Engineer: The target is a toxin from Methylococcaceae: MSLPDVALILSPQAEEDFTDILQYTLNTWSEAQTYAYRAILDKALLAIQQYPQIGQVRPELSAAHRLFPAGHHIIVYRVKDNTVYVSRILHERMDITRHI

The starting antibody Fv is: VH: EVQLVESGAEVKKPGSSVKVSCKASGGTFRTSAFSWVRQAPGQGLEWMGRILVTEDNTRYAQKFQGRVTITADESTSTAYMELSSLRSEDTAVYYCARGATIVPLIGLHYWGQGTTVTVSS VL: QSALTQPASVSGSLGQSVTISCTGTSSDMLPGSYVSWYQQHPGKAPNLMIYDSNRASGVSNRFSGSKSGNTASLTISGLQAEDEADYYCSSNLIGTPMVFGGGTKLTVL

Analyst: Every structure and outcome here comes from computed predictions of the interface, not from measurements.

Engineer: Numbering sequentially along the antibody's heavy chain (HC) and light chain (LC), what does HC T28R in CDR-H1 do?

Analyst: The predicted effect is neutral. HC Thr28 hydrogen-bonds to target Asp5, while arginine lies against the same residue and forms a salt bridge. Trading one polar contact for another seems to add little, so the starting design remains the parent, the best design so far.

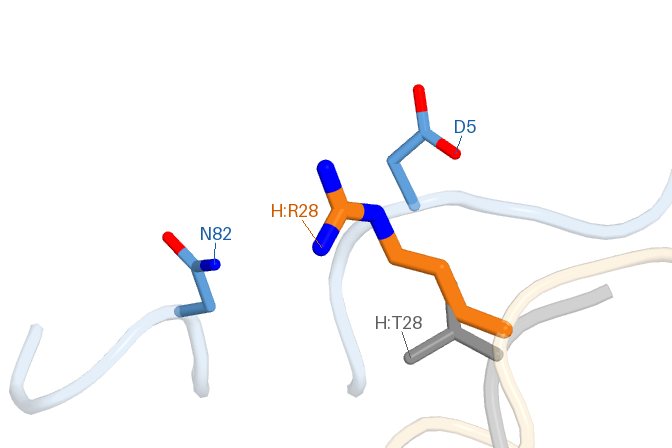
HC T28R is shown with the old side chain in gray, the new one in orange, and target Asp5 and Asn82 in blue. Dashes in these pictures mark polar contacts in a single prediction; a bond that most other predictions lack is treated as absent in the text.

Engineer: What about HC V103Y in CDR-H3?

Analyst: It is predicted to destabilize the complex and is not kept. Tyrosine reaches target Leu8, Leu10, Leu45 and Leu46 and hydrogen-bonds to target Asp42, but the bond from the HC Val103 backbone to target Gln49 disappears. That anchor may matter more than the added packing.

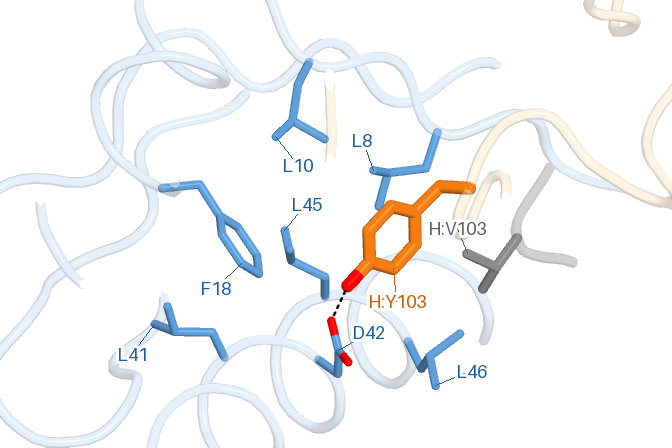
HC V103Y is shown with target Leu8, Leu10, Phe18, Leu41, Asp42, Leu45 and Leu46.

Engineer: How does LC I94K in CDR-L3 fare?

Analyst: Its predicted effect is negative, so isoleucine stays. LC Ile94 rests against target Leu10 and Phe18. Lysine keeps the Phe18 contact and forms a salt bridge with target Asp42, but gives up Leu10. The ion pair probably cannot repay the cost of placing a charge among hydrophobic residues.

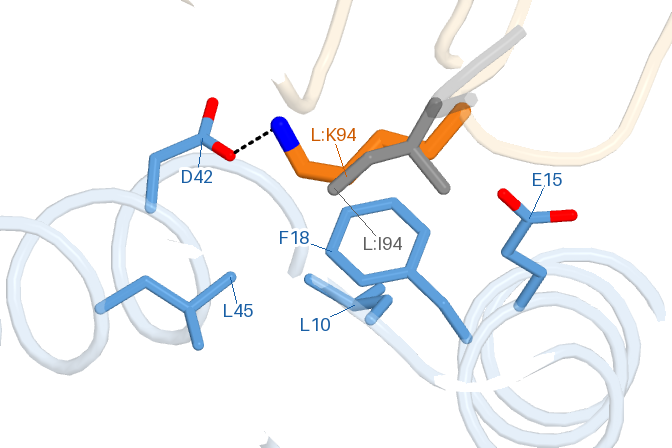
LC I94K appears with target Leu10, Glu15, Phe18, Asp42 and Leu45.

Engineer: And LC G95F, next door?

Analyst: This variant is predicted to destabilize the complex and is dropped. Glycine only grazes target Glu15, whereas phenylalanine covers target Leu10, Glu15 and Phe18. Some contacts form elsewhere, but LC Ile94 loses its packing with target Leu10, as does LC Tyr34 with target Asp42. The ring may be displacing useful neighbors.

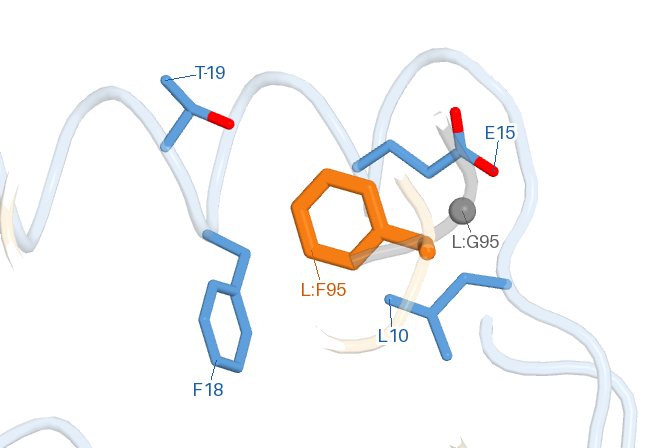
LC G95F is drawn with target Leu10, Glu15, Phe18 and Thr19.

Engineer: What happens with HC T31N in CDR-H1?

Analyst: The predicted effect is strongly negative, and the parent stands. Threonine sits against target Ala7, and asparagine exchanges that for a hydrogen bond to the backbone of target Asp5. A compact side chain with a methyl group likely suits this strand better than a polar amide.

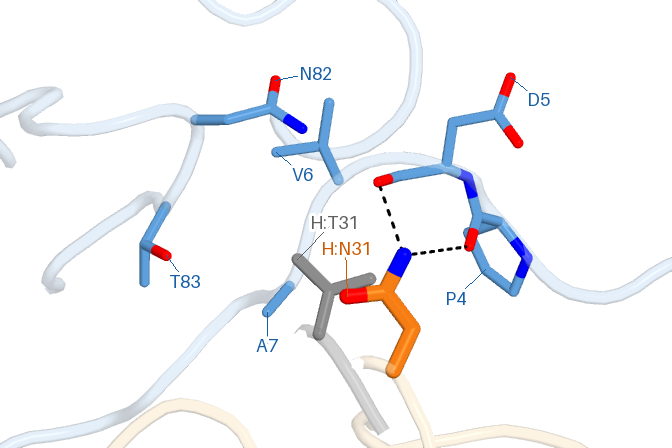
HC T31N is shown with target Pro4, Asp5, Val6, Ala7, Asn82 and Thr83.

Engineer: What does LC L30G in CDR-L1 do?

Analyst: It is predicted to stabilize the complex, and this variant becomes the parent. Leucine has no lasting target contact, and glycine only brushes target Tyr35. The backbone hydrogen bond to target Arg38 moves from LC Gly32 to LC Pro31, while LC Lys67 comes near that like-charged arginine. Glycine may let the loop settle better, though the contacts give no clear explanation.

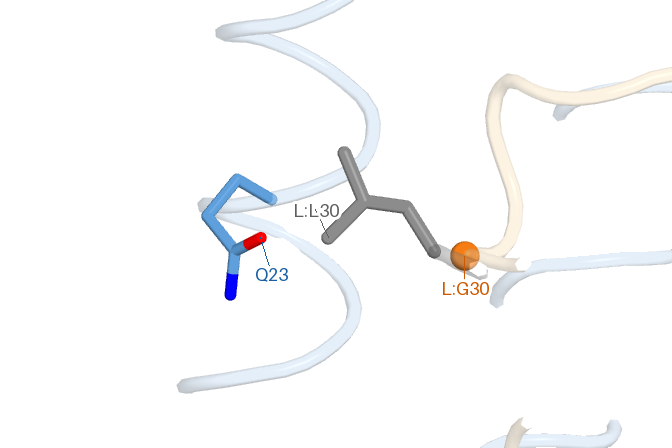
LC L30G appears with target Gln23.

Engineer: How about LC L93A in CDR-L3?

Analyst: Predicted stability is essentially unchanged, so the parent stays. Neither side chain engages the target consistently. Hydrogen bonds from HC Tyr110 to the target Met1 backbone and from LC Lys67 to target Tyr35 vanish without evident cost.

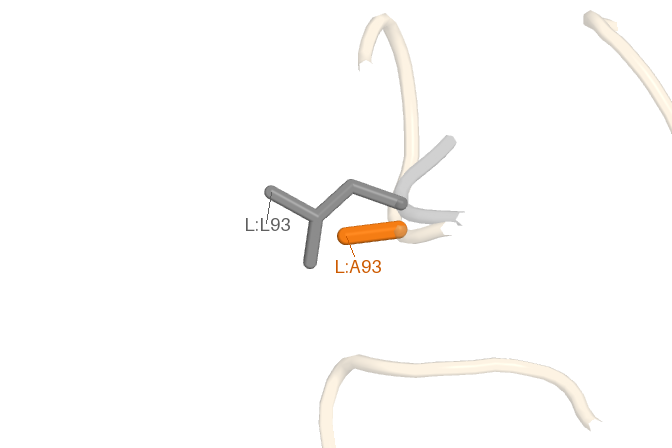
LC L93A is shown with no target residue near enough to draw.

Engineer: And HC E55F in CDR-H2?

Analyst: The predicted effect is positive, and the mutation joins LC L30G in the parent. Glutamate touches target Ile9 and hydrogen-bonds to target Tyr85, while phenylalanine lies along target Ile9, Leu10, Ser11 and Pro12. This largely nonpolar stretch plausibly favors a ring.

The pose also shifts. HC Arg50 gains a salt bridge with target Glu15, HC Asn57 meets target Pro12, and HC Thr31 meets target Thr83, while hydrogen bonds to target Asp81 and Thr83 are lost.

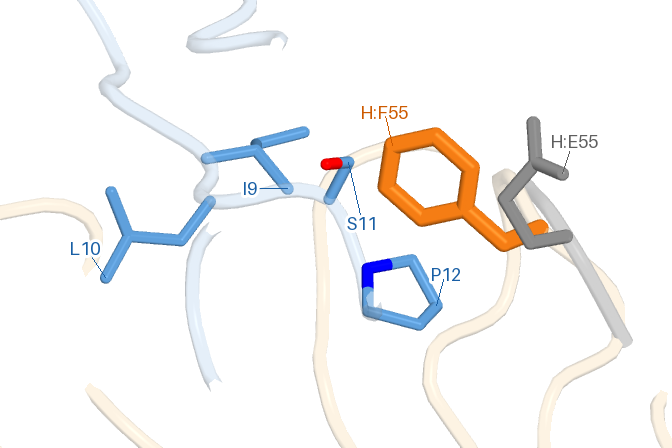
HC E55F is shown with target Ile9, Leu10, Ser11 and Pro12, with the old binder laid onto the new pose.

Engineer: What does HC F55T do at that position?

Analyst: It is predicted to destabilize the complex greatly, so phenylalanine stays. Threonine only skims target Ile9 and Tyr85. The pose shifts, undoing the contacts that HC Thr31, Arg50 and Asn57 have in the parent. Threonine appears too small to span the surface that the ring covers.

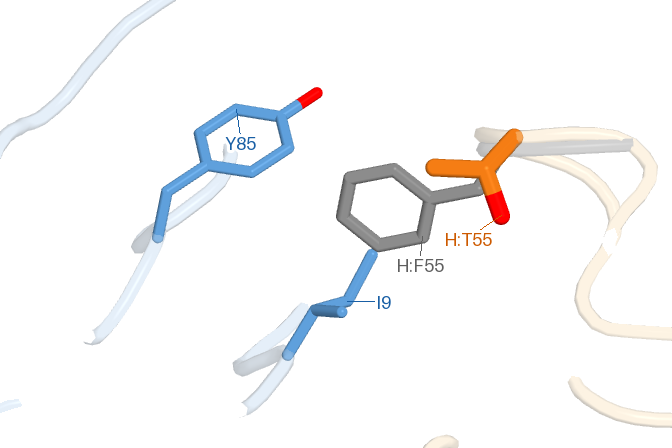
HC F55T is shown with target Ile9 and Tyr85, with the old binder overlaid on the new pose.

Engineer: How does LC S26R in CDR-L1 compare with the parent?

Analyst: Its predicted effect is neutral, and it is not carried forward. Serine scarcely reaches target Glu31, while arginine forms a salt bridge there and leans on target Leu26. The cost of ordering and desolvating a long charged side chain may cancel the gain.

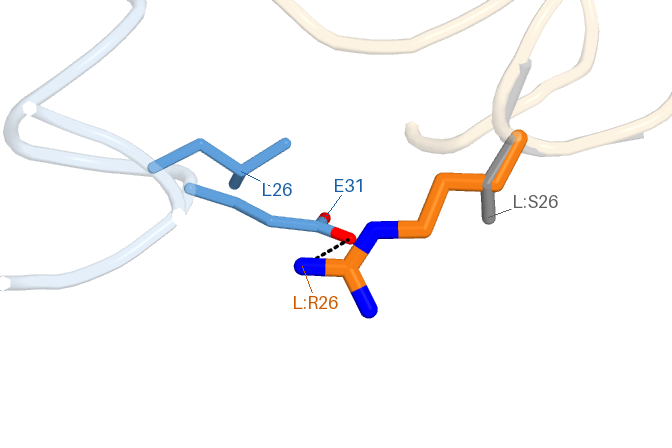
LC S26R appears with target Leu26 and Glu31.

Engineer: What about HC I102S in CDR-H3?

Analyst: Predicted stability holds about level, and the parent is retained. Isoleucine contacts target Leu3, Pro4 and Gln49, whereas serine keeps only a faint touch on Gln49. Packing against the target's N-terminal loop apparently contributes little.

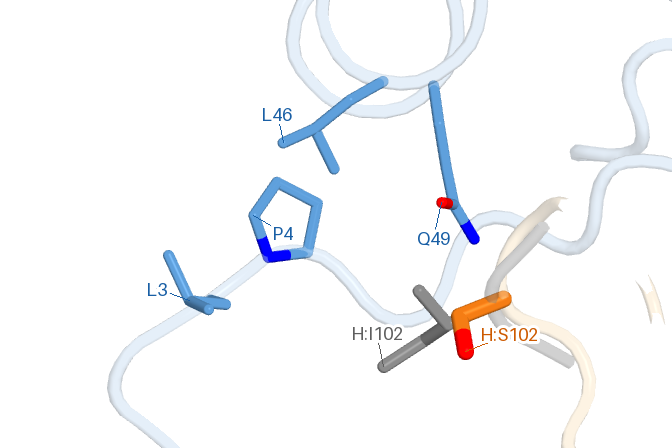
HC I102S is drawn with target Leu3, Pro4, Leu46 and Gln49.

Engineer: And HC F55V in CDR-H2?

Analyst: The predicted effect is strongly negative, so the variant is set aside. Valine touches target Tyr85 instead of the stretch from Ile9 to Pro12. In the shifted pose, HC Arg59 replaces HC Arg50 opposite target Glu15, and HC Asn57 leaves target Pro12. Hydrophobicity alone seems insufficient without the ring's reach and flat face.

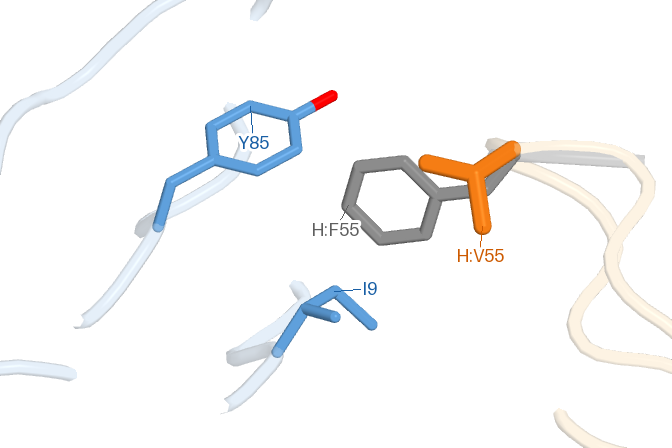
HC F55V is shown with target Ile9 and Tyr85, with the old binder laid onto the new pose.

Engineer: What comes of LC Y34W in CDR-L1?

Analyst: It is predicted to destabilize the complex severely, and tyrosine stays. LC Tyr34 lies against target Arg38 and Asp42 and hydrogen-bonds to the latter. Tryptophan keeps Arg38 and reaches target Phe18, but loses Asp42. This suggests that the larger ring cannot replace a well-placed hydroxyl.

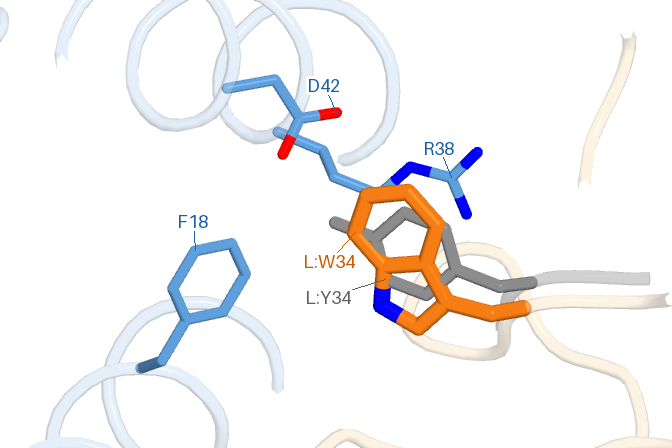
LC Y34W appears with target Phe18, Arg38 and Asp42.

Engineer: What about HC L52N in CDR-H2 together with LC G95R in CDR-L3?

Analyst: Together their predicted effect is strongly negative, and neither is kept. HC Leu52 lightly touches target Leu10, Pro12 and Glu15, and asparagine is similarly loose against target Ile9 and Leu10. Where LC Gly95 grazes target Glu15, arginine contacts target Glu15 and Thr19 and forms a salt bridge with Glu16. However, the LC Ile94 backbone loses its hydrogen bond to target Thr19. Either mutation, or both, could be responsible.

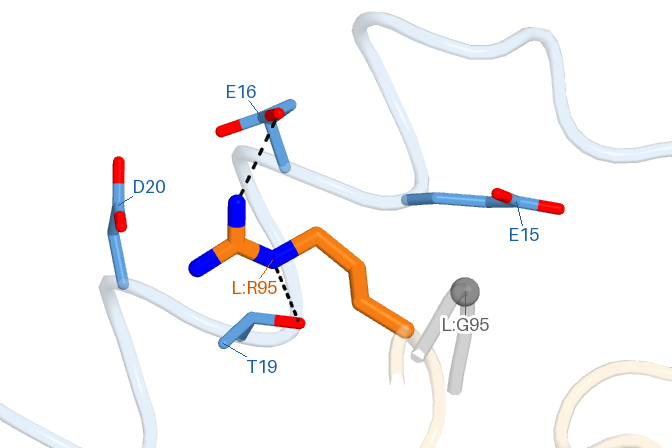
LC G95R is shown with target Glu15, Glu16, Thr19 and Asp20.

Engineer: And HC N57F in CDR-H2 together with LC L93A in CDR-L3?

Analyst: The pair is predicted to stabilize the complex, and both enter the parent. Phenylalanine, like asparagine, rests on target Pro12, while LC position 93 only brushes target Thr19 either way. HC Leu52 now packs against target Pro12, and HC Val103 against target Asp42 and Leu46. Aromatic rings pair well with proline, and LC L93A alone is neutral in an earlier parent, so HC Phe57 is the likelier contributor, though no variant tests it alone.

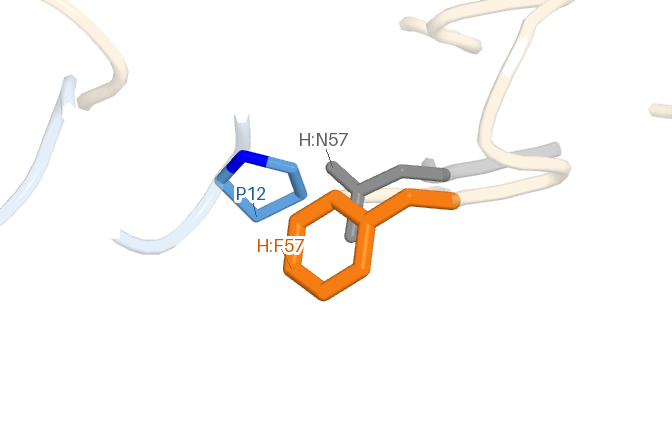
HC N57F is drawn with target Pro12.

Engineer: What does HC V103W in CDR-H3 do?

Analyst: The predicted effect is neutral, so valine stays. Tryptophan keeps valine's contacts with target Leu8, Asp42, Leu45 and Leu46, adding Leu10, Phe18 and a hydrogen bond to Asp42. Meanwhile, HC Leu105 loses target Leu10 and HC Thr54 loses target Ile9. Unlike tyrosine in the starting design, tryptophan preserves the backbone bond to target Gln49, which may explain why its bulk is tolerated.

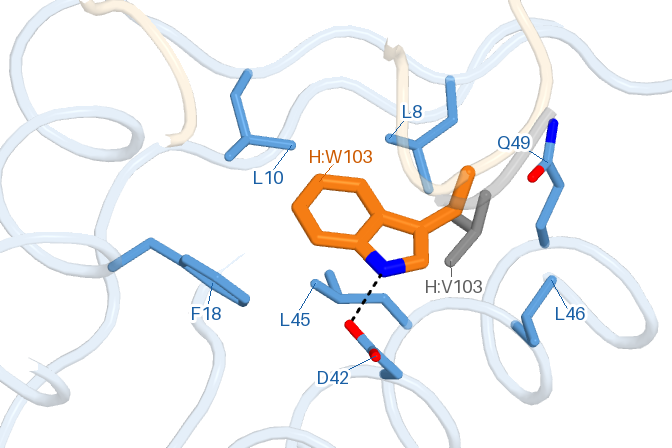
HC V103W appears with target Leu8, Leu10, Phe18, Asp42, Leu45, Leu46 and Gln49.

Engineer: Which variant is best overall?

Analyst: It carries HC E55F, HC N57F, LC L30G and LC L93A. Relative to the start, their combined predicted effect is strongly positive, and the interface is modelled with confidence. Its sequence is: VH: EVQLVESGAEVKKPGSSVKVSCKASGGTFRTSAFSWVRQAPGQGLEWMGRILVTFDFTRYAQKFQGRVTITADESTSTAYMELSSLRSEDTAVYYCARGATIVPLIGLHYWGQGTTVTVSS VL: QSALTQPASVSGSLGQSVTISCTGTSSDMGPGSYVSWYQQHPGKAPNLMIYDSNRASGVSNRFSGSKSGNTASLTISGLQAEDEADYYCSSNAIGTPMVFGGGTKLTVL

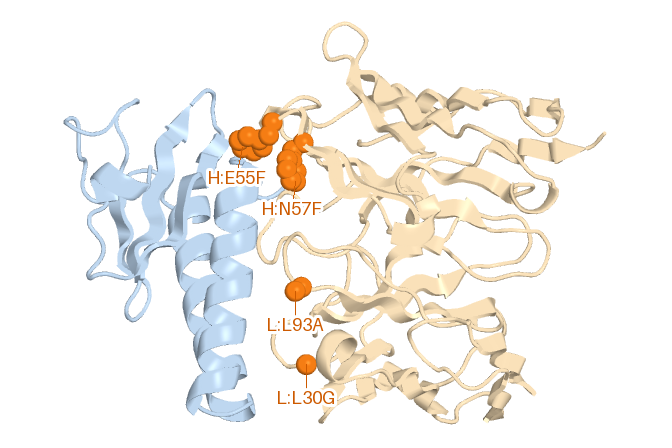
The whole final complex shows the target in pale blue, the binder in pale orange, and side chains differing from the start as orange spheres.

Engineer: What does this target want from a binder?

Analyst: The predictions favor an aromatic ring at HC position 55, covering target Ile9 through Pro12, and probably another at HC position 57. They favor a compact threonine at HC position 31 and a hydrophobic residue at HC position 103 whose backbone still bonds to target Gln49. On the light chain, they prefer LC Tyr34 bonding to target Asp42, nonpolar LC Ile94 against target Phe18, and glycine at LC positions 30 and 95.

They disfavor small side chains at HC position 55, asparagine at HC position 31, tryptophan at LC position 34, lysine at LC position 94 and probably bulk at LC position 95. Extra salt bridges to target Asp5 or Glu31 bring no predicted gain, nor does a larger side chain at HC position 103 or LC position 95 when its new contacts displace existing ones.